# A nanobody against human galectin-12

The nanobody covers a patch of β-strands and adjoining loops on human galectin-12. The surface is rich in arginine and histidine, with a glutamate among them and a tryptophan and a phenylalanine offering aromatic contact. Every structure and binding effect described here is computed rather than measured.

Target: MSQPSGGRAPGTRIYSWSCPTVMSPGEKLDPIPDSFILQPPVFHPVVPYVTTIFGGLHAGKMVMLQGVVPLDAHRFQVDFQCGCSLCPRPDIAFHFNPRFHTTKPHVICNTLHGGRWQREARWPHLALRRGSSFLILFLFGNEEVKVSVNGQHFLHFRYRLPLSHVDTLGIFGDILVEAVGFLNINPFVEGSREYPAGHPFLLMSPRLEVPCSHALPQGLSPGQVIIVRGLVLQEPKHFTVSLRDQAAHAPVTLRASFADRTLAWISRWGQKKLISAPFLFYPQRFFEVLLLFQEGGLKLALNGQGLGATSMNQQALEQLRELRISGSVQLYCVHS

Starting nanobody: QVQLQESGGGLVQPGGSLRLSCAASGFTFSEYSMYWVRQAPEKGLEWVSDIYSSGSDTWYKDSVKGRFTVSRDNAKNTLYLQMNSLKPEDAAQYYCARDSYEYYSGTEWFDYRGQGTQVTVSS

Here is the predicted structure of the unmutated complex.
Amino acid sequence: MSQPSGGRAPGTRIYSWSCPTVMSPGEKLDPIPDSFILQPPVFHPVVPYVTTIFGGLHAGKMVMLQGVVPLDAHRFQVDFQCGCSLCPRPDIAFHFNPRFHTTKPHVICNTLHGGRWQREARWPHLALRRGSSFLILFLFGNEEVKVSVNGQHFLHFRYRLPLSHVDTLGIFGDILVEAVGFLNINPFVEGSREYPAGHPFLLMSPRLEVPCSHALPQGLSPGQVIIVRGLVLQEPKHFTVSLRDQAAHAPVTLRASFADRTLAWISRWGQKKLISAPFLFYPQRFFEVLLLFQEGGLKLALNGQGLGATSMNQQALEQLRELRISGSVQLYCVHS
Amino acid sequence: QVQLQESGGGLVQPGGSLRLSCAASGFTFSEYSMYWVRQAPEKGLEWVSDIYSSGSDTWYKDSVKGRFTVSRDNAKNTLYLQMNSLKPEDAAQYYCARDSYEYYSGTEWFDYRGQGTQVTVSS
Repeated sequence: MSQPSGGRAPGTRIYSWSCPTVMSPGEKLDPIPDSFILQPPVFHPVVPYVTTIFGGLHAGKMVMLQGVVPLDAHRFQVDFQCGCSLCPRPDIAFHFNPRFHTTKPHVICNTLHGGRWQREARWPHLALRRGSSFLILFLFGNEEVKVSVNGQHFLHFRYRLPLSHVDTLGIFGDILVEAVGFLNINPFVEGSREYPAGHPFLLMSPRLEVPCSHALPQGLSPGQVIIVRGLVLQEPKHFTVSLRDQAAHAPVTLRASFADRTLAWISRWGQKKLISAPFLFYPQRFFEVLLLFQEGGLKLALNGQGLGATSMNQQALEQLRELRISGSVQLYCVHS
Repeated sequence: QVQLQESGGGLVQPGGSLRLSCAASGFTFSEYSMYWVRQAPEKGLEWVSDIYSSGSDTWYKDSVKGRFTVSRDNAKNTLYLQMNSLKPEDAAQYYCARDSYEYYSGTEWFDYRGQGTQVTVSS
């Protein structure tokens, strides 16, 4: 139980306490492994914003922040906290604090442990300015968090507190937040905790229609990743992600069927190859599909978990010209 | 307990120089960025300069750039502001302030300041 505090002396935090639970009483979900549950993104939260990180943080998690720096911003902070208490203040494993009062913006990072701030760390040359849109990605590795800004690596910060104790995200200060995403890293980069290829937005503008056609004017090359993020509709039948060539043949289609709860690869002749994995598409739930192109075929990841692959020769991959998504989904992001 | 004590203010003619000092105690001085802020009569606090905890980086308000130099001696727990080519608009109460790593309603970016030292520039 917590109480809001307001009108205090300088140095006093003011919270509107709200620690959401993962599941409401009386709600039933189909059994699925926790590693496949993807926390839904939050759009246009009001700052200050404090929320639970479902399942806490572990190596292999990412937090994505999309927004705008106000024209008159002085600073904002993103805190990865061990709890959401008001008094005493929670430990903060990673405090990320961009500053804009100077002509060259910079970031201060620190840790709050037992009510005491530790040694500050400073990262100059933040390529983020007042009035600009941004995408910031926090990638949590085994020993450190890495941060990218607008697709460019910016800083790393070695943990001073156990990452496994972090269960809360706080966002404060001079920031307009468009989206907060909670993702798993790309499983196709074996033994590595690297940023995903590209830095896709959580929310595309304008709103994507379904069926969605996304041009691939140069085809696809090894190392490219297609990203599809969306929400399953309330009464879903099926949906597909198809890759088509110039002749409108679809040599590869990924199909989710809700009636029999199957996920399958469909060849251009209609042959099905079932993917042996738990069915992870549920009504009104957020999903992320990654397709990694490599020599000899494609690999699939769903909600950050690698599930399978299908073969296709490299010449056929280079001749693909269209990605098409159709069926019982709403789309937030299609990126190639 | 955190204590900050400024000194070195006084009366100077336009074009003159002053060196302010700030003695710090009650915390690990070398771990904190520090600010100089000032307040002219019946005006709000104004950021003047700040310096990184190691002293490696400094920042200045545009109107003082090239005239003022912030520095620190972490062995002596002391912050300095060398003010050259002083102008009447620089007259103010000058405060040494310790950086805050927390955001609060009301946008205070420091958590402690001293009592200040007066700089007067007679025209």

Numbering runs sequentially along each chain, without an antibody scheme. Initially, the binder's Ser33, Ser53 and Tyr101 hydrogen-bond to target Glu120, while its Glu31, Asp57, Asp99 and Glu102 form salt bridges with target arginines. Each candidate makes substitutions in the parent sequence, the best nanobody so far.

## Candidate 1

Tyrosine 52 goes to tryptophan and tryptophan 59 to tyrosine in CDR2, and serine 105 to proline in CDR3. Tyr52 lies against target Glu120 and Arg122, Trp59 against target Thr102, His106 and Arg122; Ser105 has no steady partner.

The candidate scores level with the parent sequence, which stays. Trp52 meets target His106 but loses Glu120 and a hydrogen bond to the Arg122 backbone. Tyr59 leaves target Arg122, and Pro105 reaches target Thr12. Gains and losses may cancel.

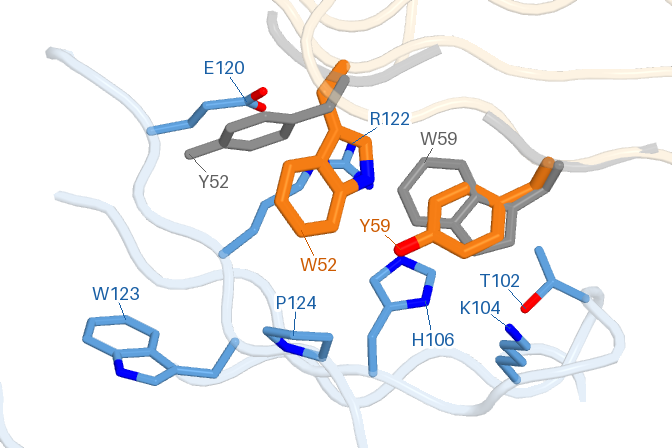
Tyrosine 52 to tryptophan and tryptophan 59 to tyrosine, with old side chains gray, new ones orange, and target residues including His106 and Arg122 blue. These views use one predicted model apiece and draw its polar contacts as dashes; a bond that most other predictions lack is treated as absent in the text.

## Candidate 2

Tryptophan 59 to tyrosine now accompanies tyrosine 103 to tryptophan. In CDR3, Tyr103 rests against target Phe172 and Gly173, its backbone hydrogen-bonded to target Gln77.

This pair is predicted to bind more tightly and is carried forward. In a shifted pose, Tyr59 hydrogen-bonds to target Arg122 and reaches Lys104, while Trp103 adds target Tyr15. Either substitution could be responsible.

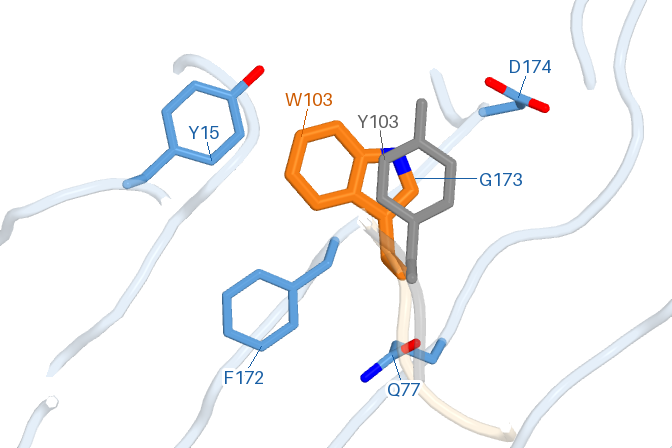
Tyrosine 103 to tryptophan beside target Tyr15, Gln77 and Phe172.

## Candidate 3

Tryptophan 103 to threonine removes the ring lying against target Tyr15, Gln77, Phe172 and Gly173.

It probably scores below the parent sequence and is dropped. The pose moves, and Thr103 touches target Arg75 and hydrogen-bonds to Gln77 and the Gly173 backbone. These bonds may not repay the lost aromatic packing, or binder Trp109's separation from target His74.

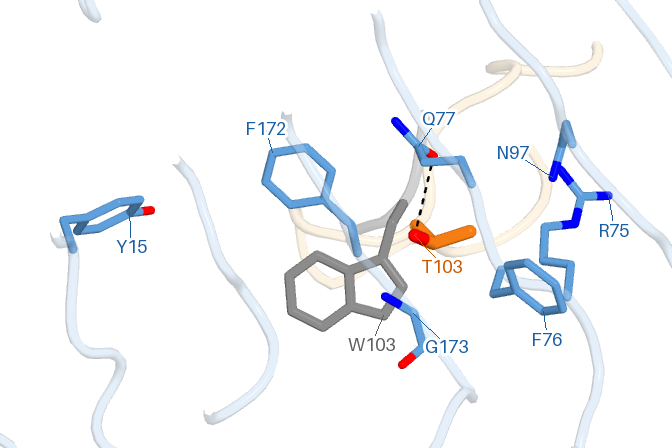
Tryptophan 103 to threonine with target Arg75, Gln77 and Phe172.

## Candidate 4

Tyrosine 59 becomes serine, and tryptophan 109 in CDR3 becomes asparagine. Tyr59 contacts target Thr102, Lys104, His106 and Arg122; Trp109 leans on and hydrogen-bonds to target His74.

The result scores far below the parent sequence and is discarded. No reliable pose emerges, so new contacts cannot be described. Presumably at least one ring provides support that a small polar side chain cannot.

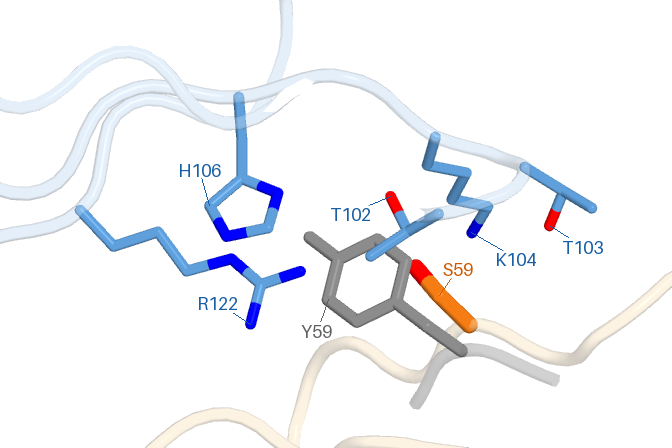
Tyrosine 59 to serine, shown with target Thr102, His106 and Arg122.

## Candidate 5

Tryptophan 103 returns to tyrosine, and threonine 107 in CDR3 changes to lysine. Trp103 occupies the patch around target Phe172, whereas Thr107 makes no lasting contact.

Together they are predicted to be helpful, giving a new parent sequence. The pose shifts, and Tyr103 keeps target Phe172 and Gly173 while hydrogen-bonding to Asp174. Lys107 finds no partner, so the tyrosine's bond is a plausible but unisolated explanation.

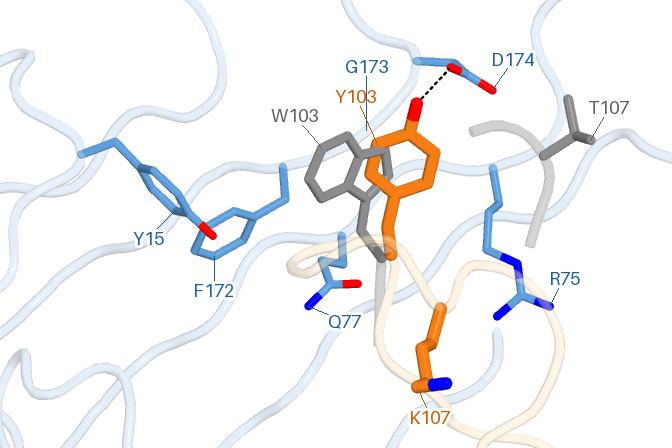
Tryptophan 103 to tyrosine and threonine 107 to lysine, with target Phe172 and Asp174.

## Candidate 6

Serine 105 goes to proline and lysine 107 to threonine. Neither old residue steadily touches the target.

The pair is predicted to be harmless but is not kept. Pro105 stays clear, and Thr107 only grazes target Arg13 and Tyr15, suggesting that both positions are peripheral.

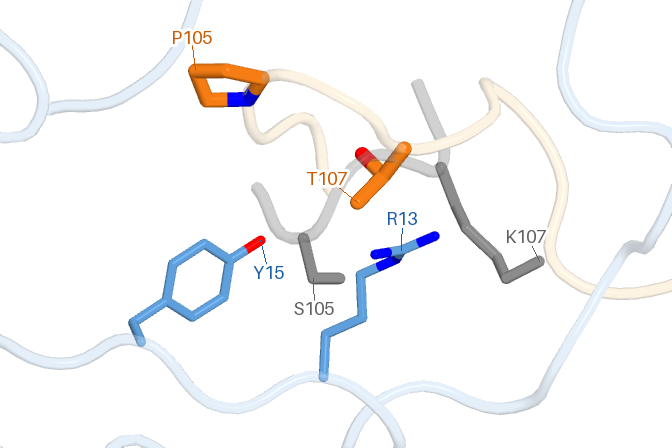
Lysine 107 to threonine and serine 105 to proline with target Arg13 and Tyr15, the old binder overlaid on the new pose.

## Candidate 7

Serine 105 to proline is made alone, at a position without a steady target partner.

Predicted binding is about unchanged, and the parent sequence stands. Pro105 merely brushes target Pro48; the loop apparently accepts a more constrained backbone here.

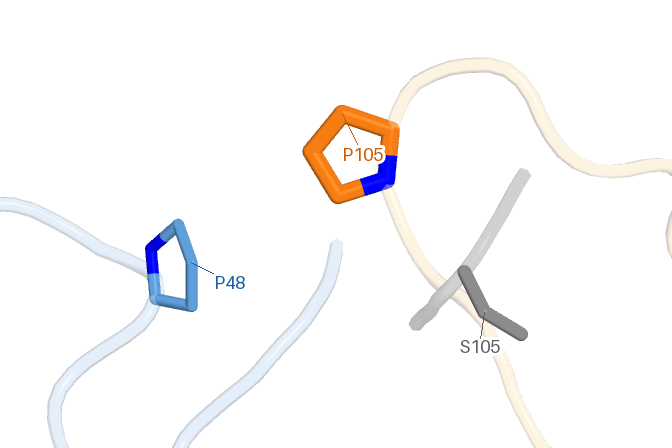
Serine 105 to proline near target Pro48, the old binder overlaid on the new pose.

## Candidate 8

This candidate changes serine 56 to glutamine, aspartate 57 to tryptophan, serine 100 to tryptophan and tyrosine 103 to phenylalanine. Ser56 is free, Asp57 pairs with target Arg122, the Ser100 backbone bonds to target Trp117, and Tyr103 bonds to target Gln77 and Asp174.

It is predicted to bind far more weakly and is dropped. In the altered pose, Trp57 touches target Arg122 without a salt bridge, and Phe103 lacks the tyrosine's hydrogen bonds. Trp100 meets target Ser5, Gly6 and Arg75, while Gln56 skims target Arg119. Lost polar pairing and added bulk are both plausible causes.

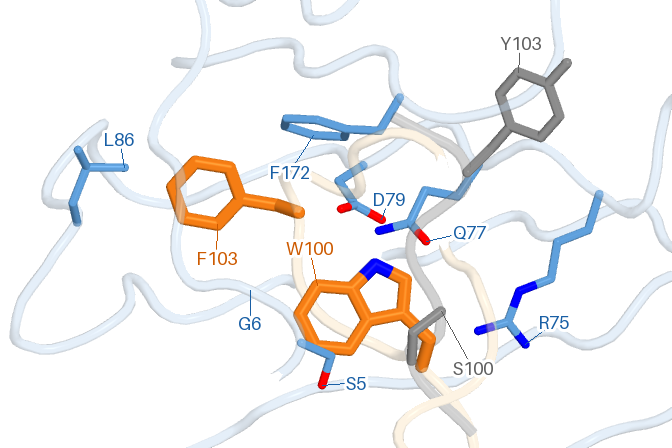
Tyrosine 103 to phenylalanine and serine 100 to tryptophan with target Arg75, Gln77 and Phe172, the old binder overlaid on the new pose.

## Candidate 9

Serine 54 in CDR2 and framework lysine 65 both become glutamate, and lysine 107 becomes threonine. None has a stable target contact beforehand.

The candidate scores alongside the parent sequence and is set aside. The pose shifts and Glu54 forms a salt bridge with target Arg119, perhaps offset by lost packing against target His95 and Phe172.

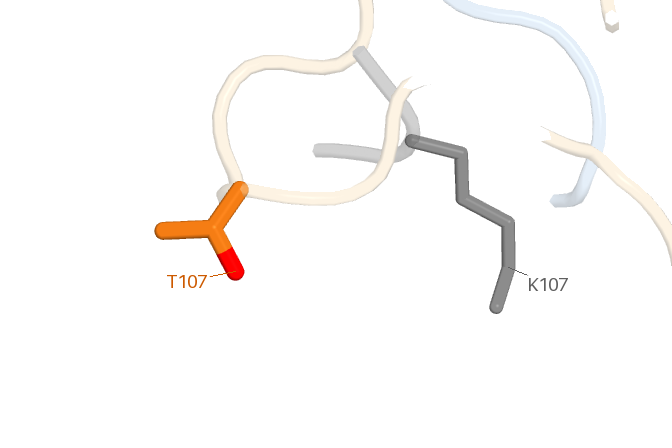
Lysine 107 to threonine, the old binder overlaid on the new pose, with no target residue near enough to draw.

## Candidate 10

Within CDR3, tyrosine 104 goes to serine, serine 105 to proline and tyrosine 112 to valine. Only Tyr104 has steady partners, target Leu86 and Phe172.

These substitutions are predicted to be harmless, and the parent sequence remains. None of the new residues engages the target, suggesting that Tyr104's packing is dispensable.

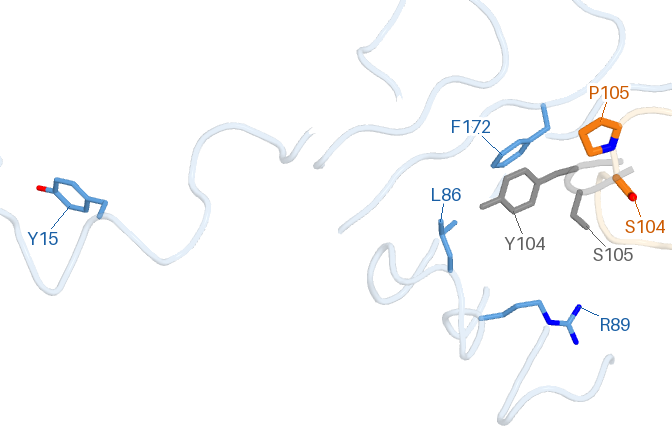
Tyrosine 104 to serine and serine 105 to proline, with target Leu86 and Phe172.

## Candidate 11

Serine 30 to aspartate in CDR1 joins tyrosine 104 to serine, serine 105 to proline and tyrosine 112 to valine. Ser30 just reaches target Arg119; of the others, only Tyr104 contacts the target.

The combination scores above the parent sequence and replaces it. Comparison with candidate 10 points to Asp30, at least in this background. It still only grazes target Arg119, but binder Glu31 gains a backbone hydrogen bond to target Glu120, and Trp109 regains its bond to target His74. Negative charge near an arginine-rich loop may help, though Asp30 forms no salt bridge.

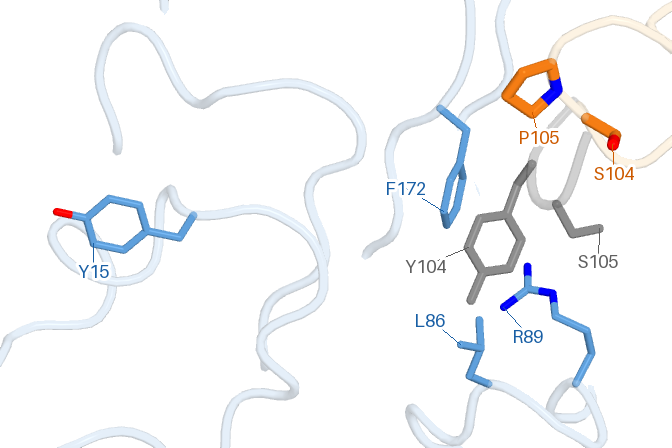
Tyrosine 104 to serine and serine 105 to proline, with target Tyr15, Leu86, Arg89 and Phe172.

## Candidate 12

Glutamate 31 becomes aspartate, aspartate 50 becomes glutamate, and framework lysine 61 becomes alanine. Glu31 now pairs with target Arg119, Asp50 hydrogen-bonds to target His101, and Lys61 is unengaged.

The set is predicted to be harmful and is not retained. Asp31 preserves its predecessor's contacts, Ala61 makes none, and Glu50 adds a salt bridge to target Arg99. However, binder Tyr35 loses its bond to that arginine, and binder Tyr32 leaves target Trp117. Altering the acids' lengths may disturb their neighbors.

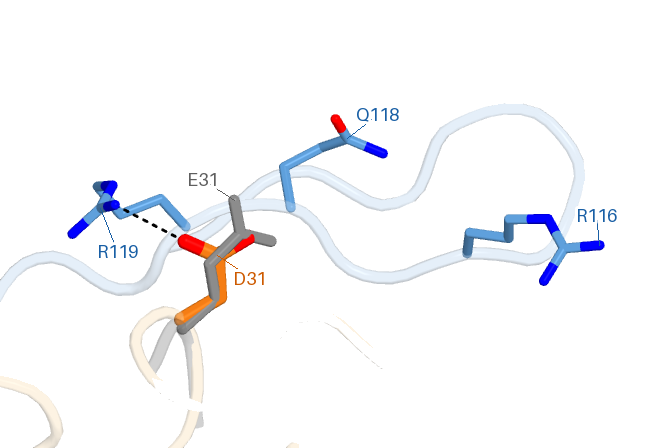
Glutamate 31 to aspartate beside target Arg116, Gln118 and Arg119.

## Candidate 13

The substitutions are serine 100 to threonine, serine 104 to tyrosine and lysine 107 to threonine. Only Ser100 touches the target, lightly, at Arg75.

Predicted binding holds about steady, so the parent sequence stays. Thr100 hydrogen-bonds to target Arg75 and Trp117, and Tyr104 to target Arg89. Binder Trp109 trades target His74 for Arg75 and His101, possibly offsetting those gains.

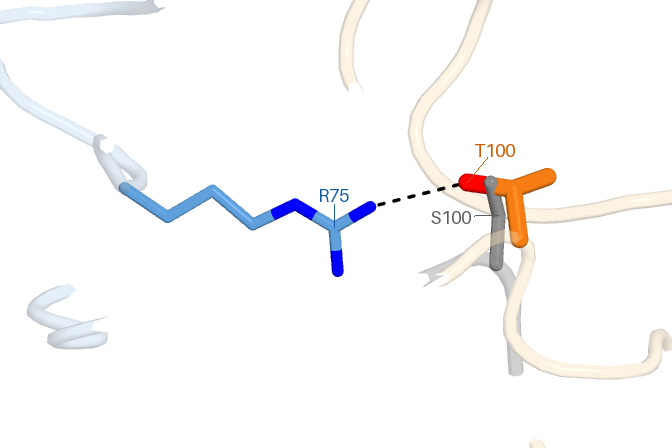
Serine 100 to threonine beside target Arg75.

## Candidate 14

Serine 104 to tyrosine and lysine 107 to threonine come with glutamate 108 to asparagine. Of the old residues, only Glu108 brushes the target, at Arg75.

This scores on a par with the parent sequence and is not adopted. Tyr104 contacts target residues including Arg89 and Phe172, and all three new residues approach the target's N-terminal stretch. Lost bonds to target His74 and the Glu120 backbone may cancel any benefit.

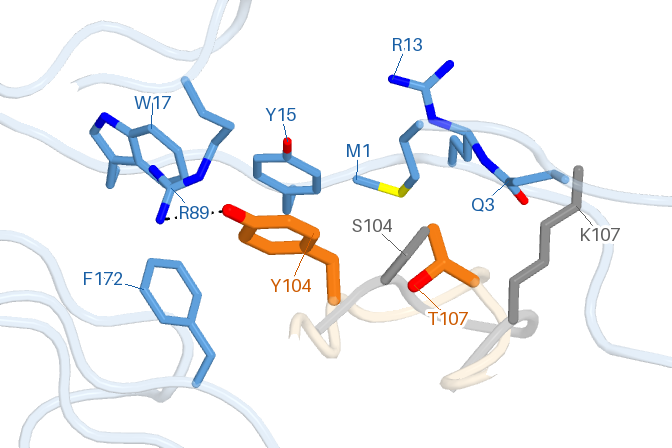
Serine 104 to tyrosine and lysine 107 to threonine with target Met1, Arg89 and Phe172, the old binder overlaid on the new pose.

## What the target wants

Candidate 11 is the overall best, scoring far above the start with a confidently predicted interface. It carries Asp30, Tyr59, Ser104, Pro105, Lys107 and Val112.

Final nanobody: QVQLQESGGGLVQPGGSLRLSCAASGFTFDEYSMYWVRQAPEKGLEWVSDIYSSGSDTYYKDSVKGRFTVSRDNAKNTLYLQMNSLKPEDAAQYYCARDSYEYSPGKEWFDVRGQGTQVTVSS

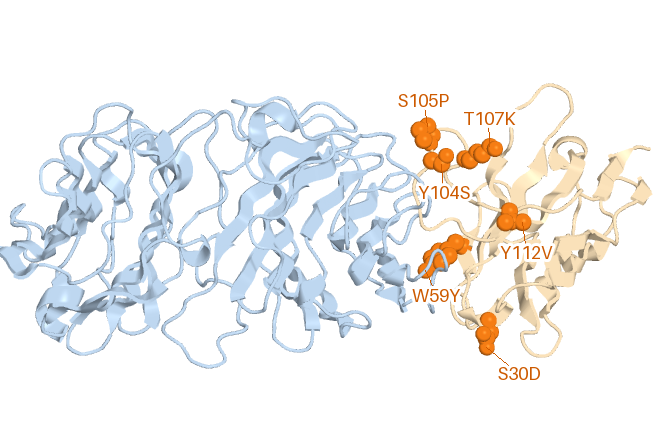
The final complex, target pale blue and binder pale orange, with side chains that differ from the start as orange spheres.

The predictions favor acids facing the target's arginines: binder Glu31 at Arg119, Asp57 at Arg122, Asp99 at Arg75 and Arg99, and Glu102 at Arg89, with Asp30 at the rim. Binder Ser33, Tyr52, Ser53 and Tyr101 surround target Glu120 with hydrogen bonds. Several of these positions are never varied, so their importance is inferred from contacts.

The predictions also favor binder aromatics that can hydrogen-bond: Tyr59 by target His106 and Arg122, Tyr103 by target Phe172, and Trp109 by target His74. Binder positions 104, 105 and 107 appear tolerant, and extra contacts there bring no clear reward.

They disfavor shrinking binder residues 59 and 109 together, and probably threonine at 103. The combinations that place tryptophans at 57 and 100, or alter the acids' lengths at 31 and 50, are also predicted to be harmful, although no single substitution in them can be blamed.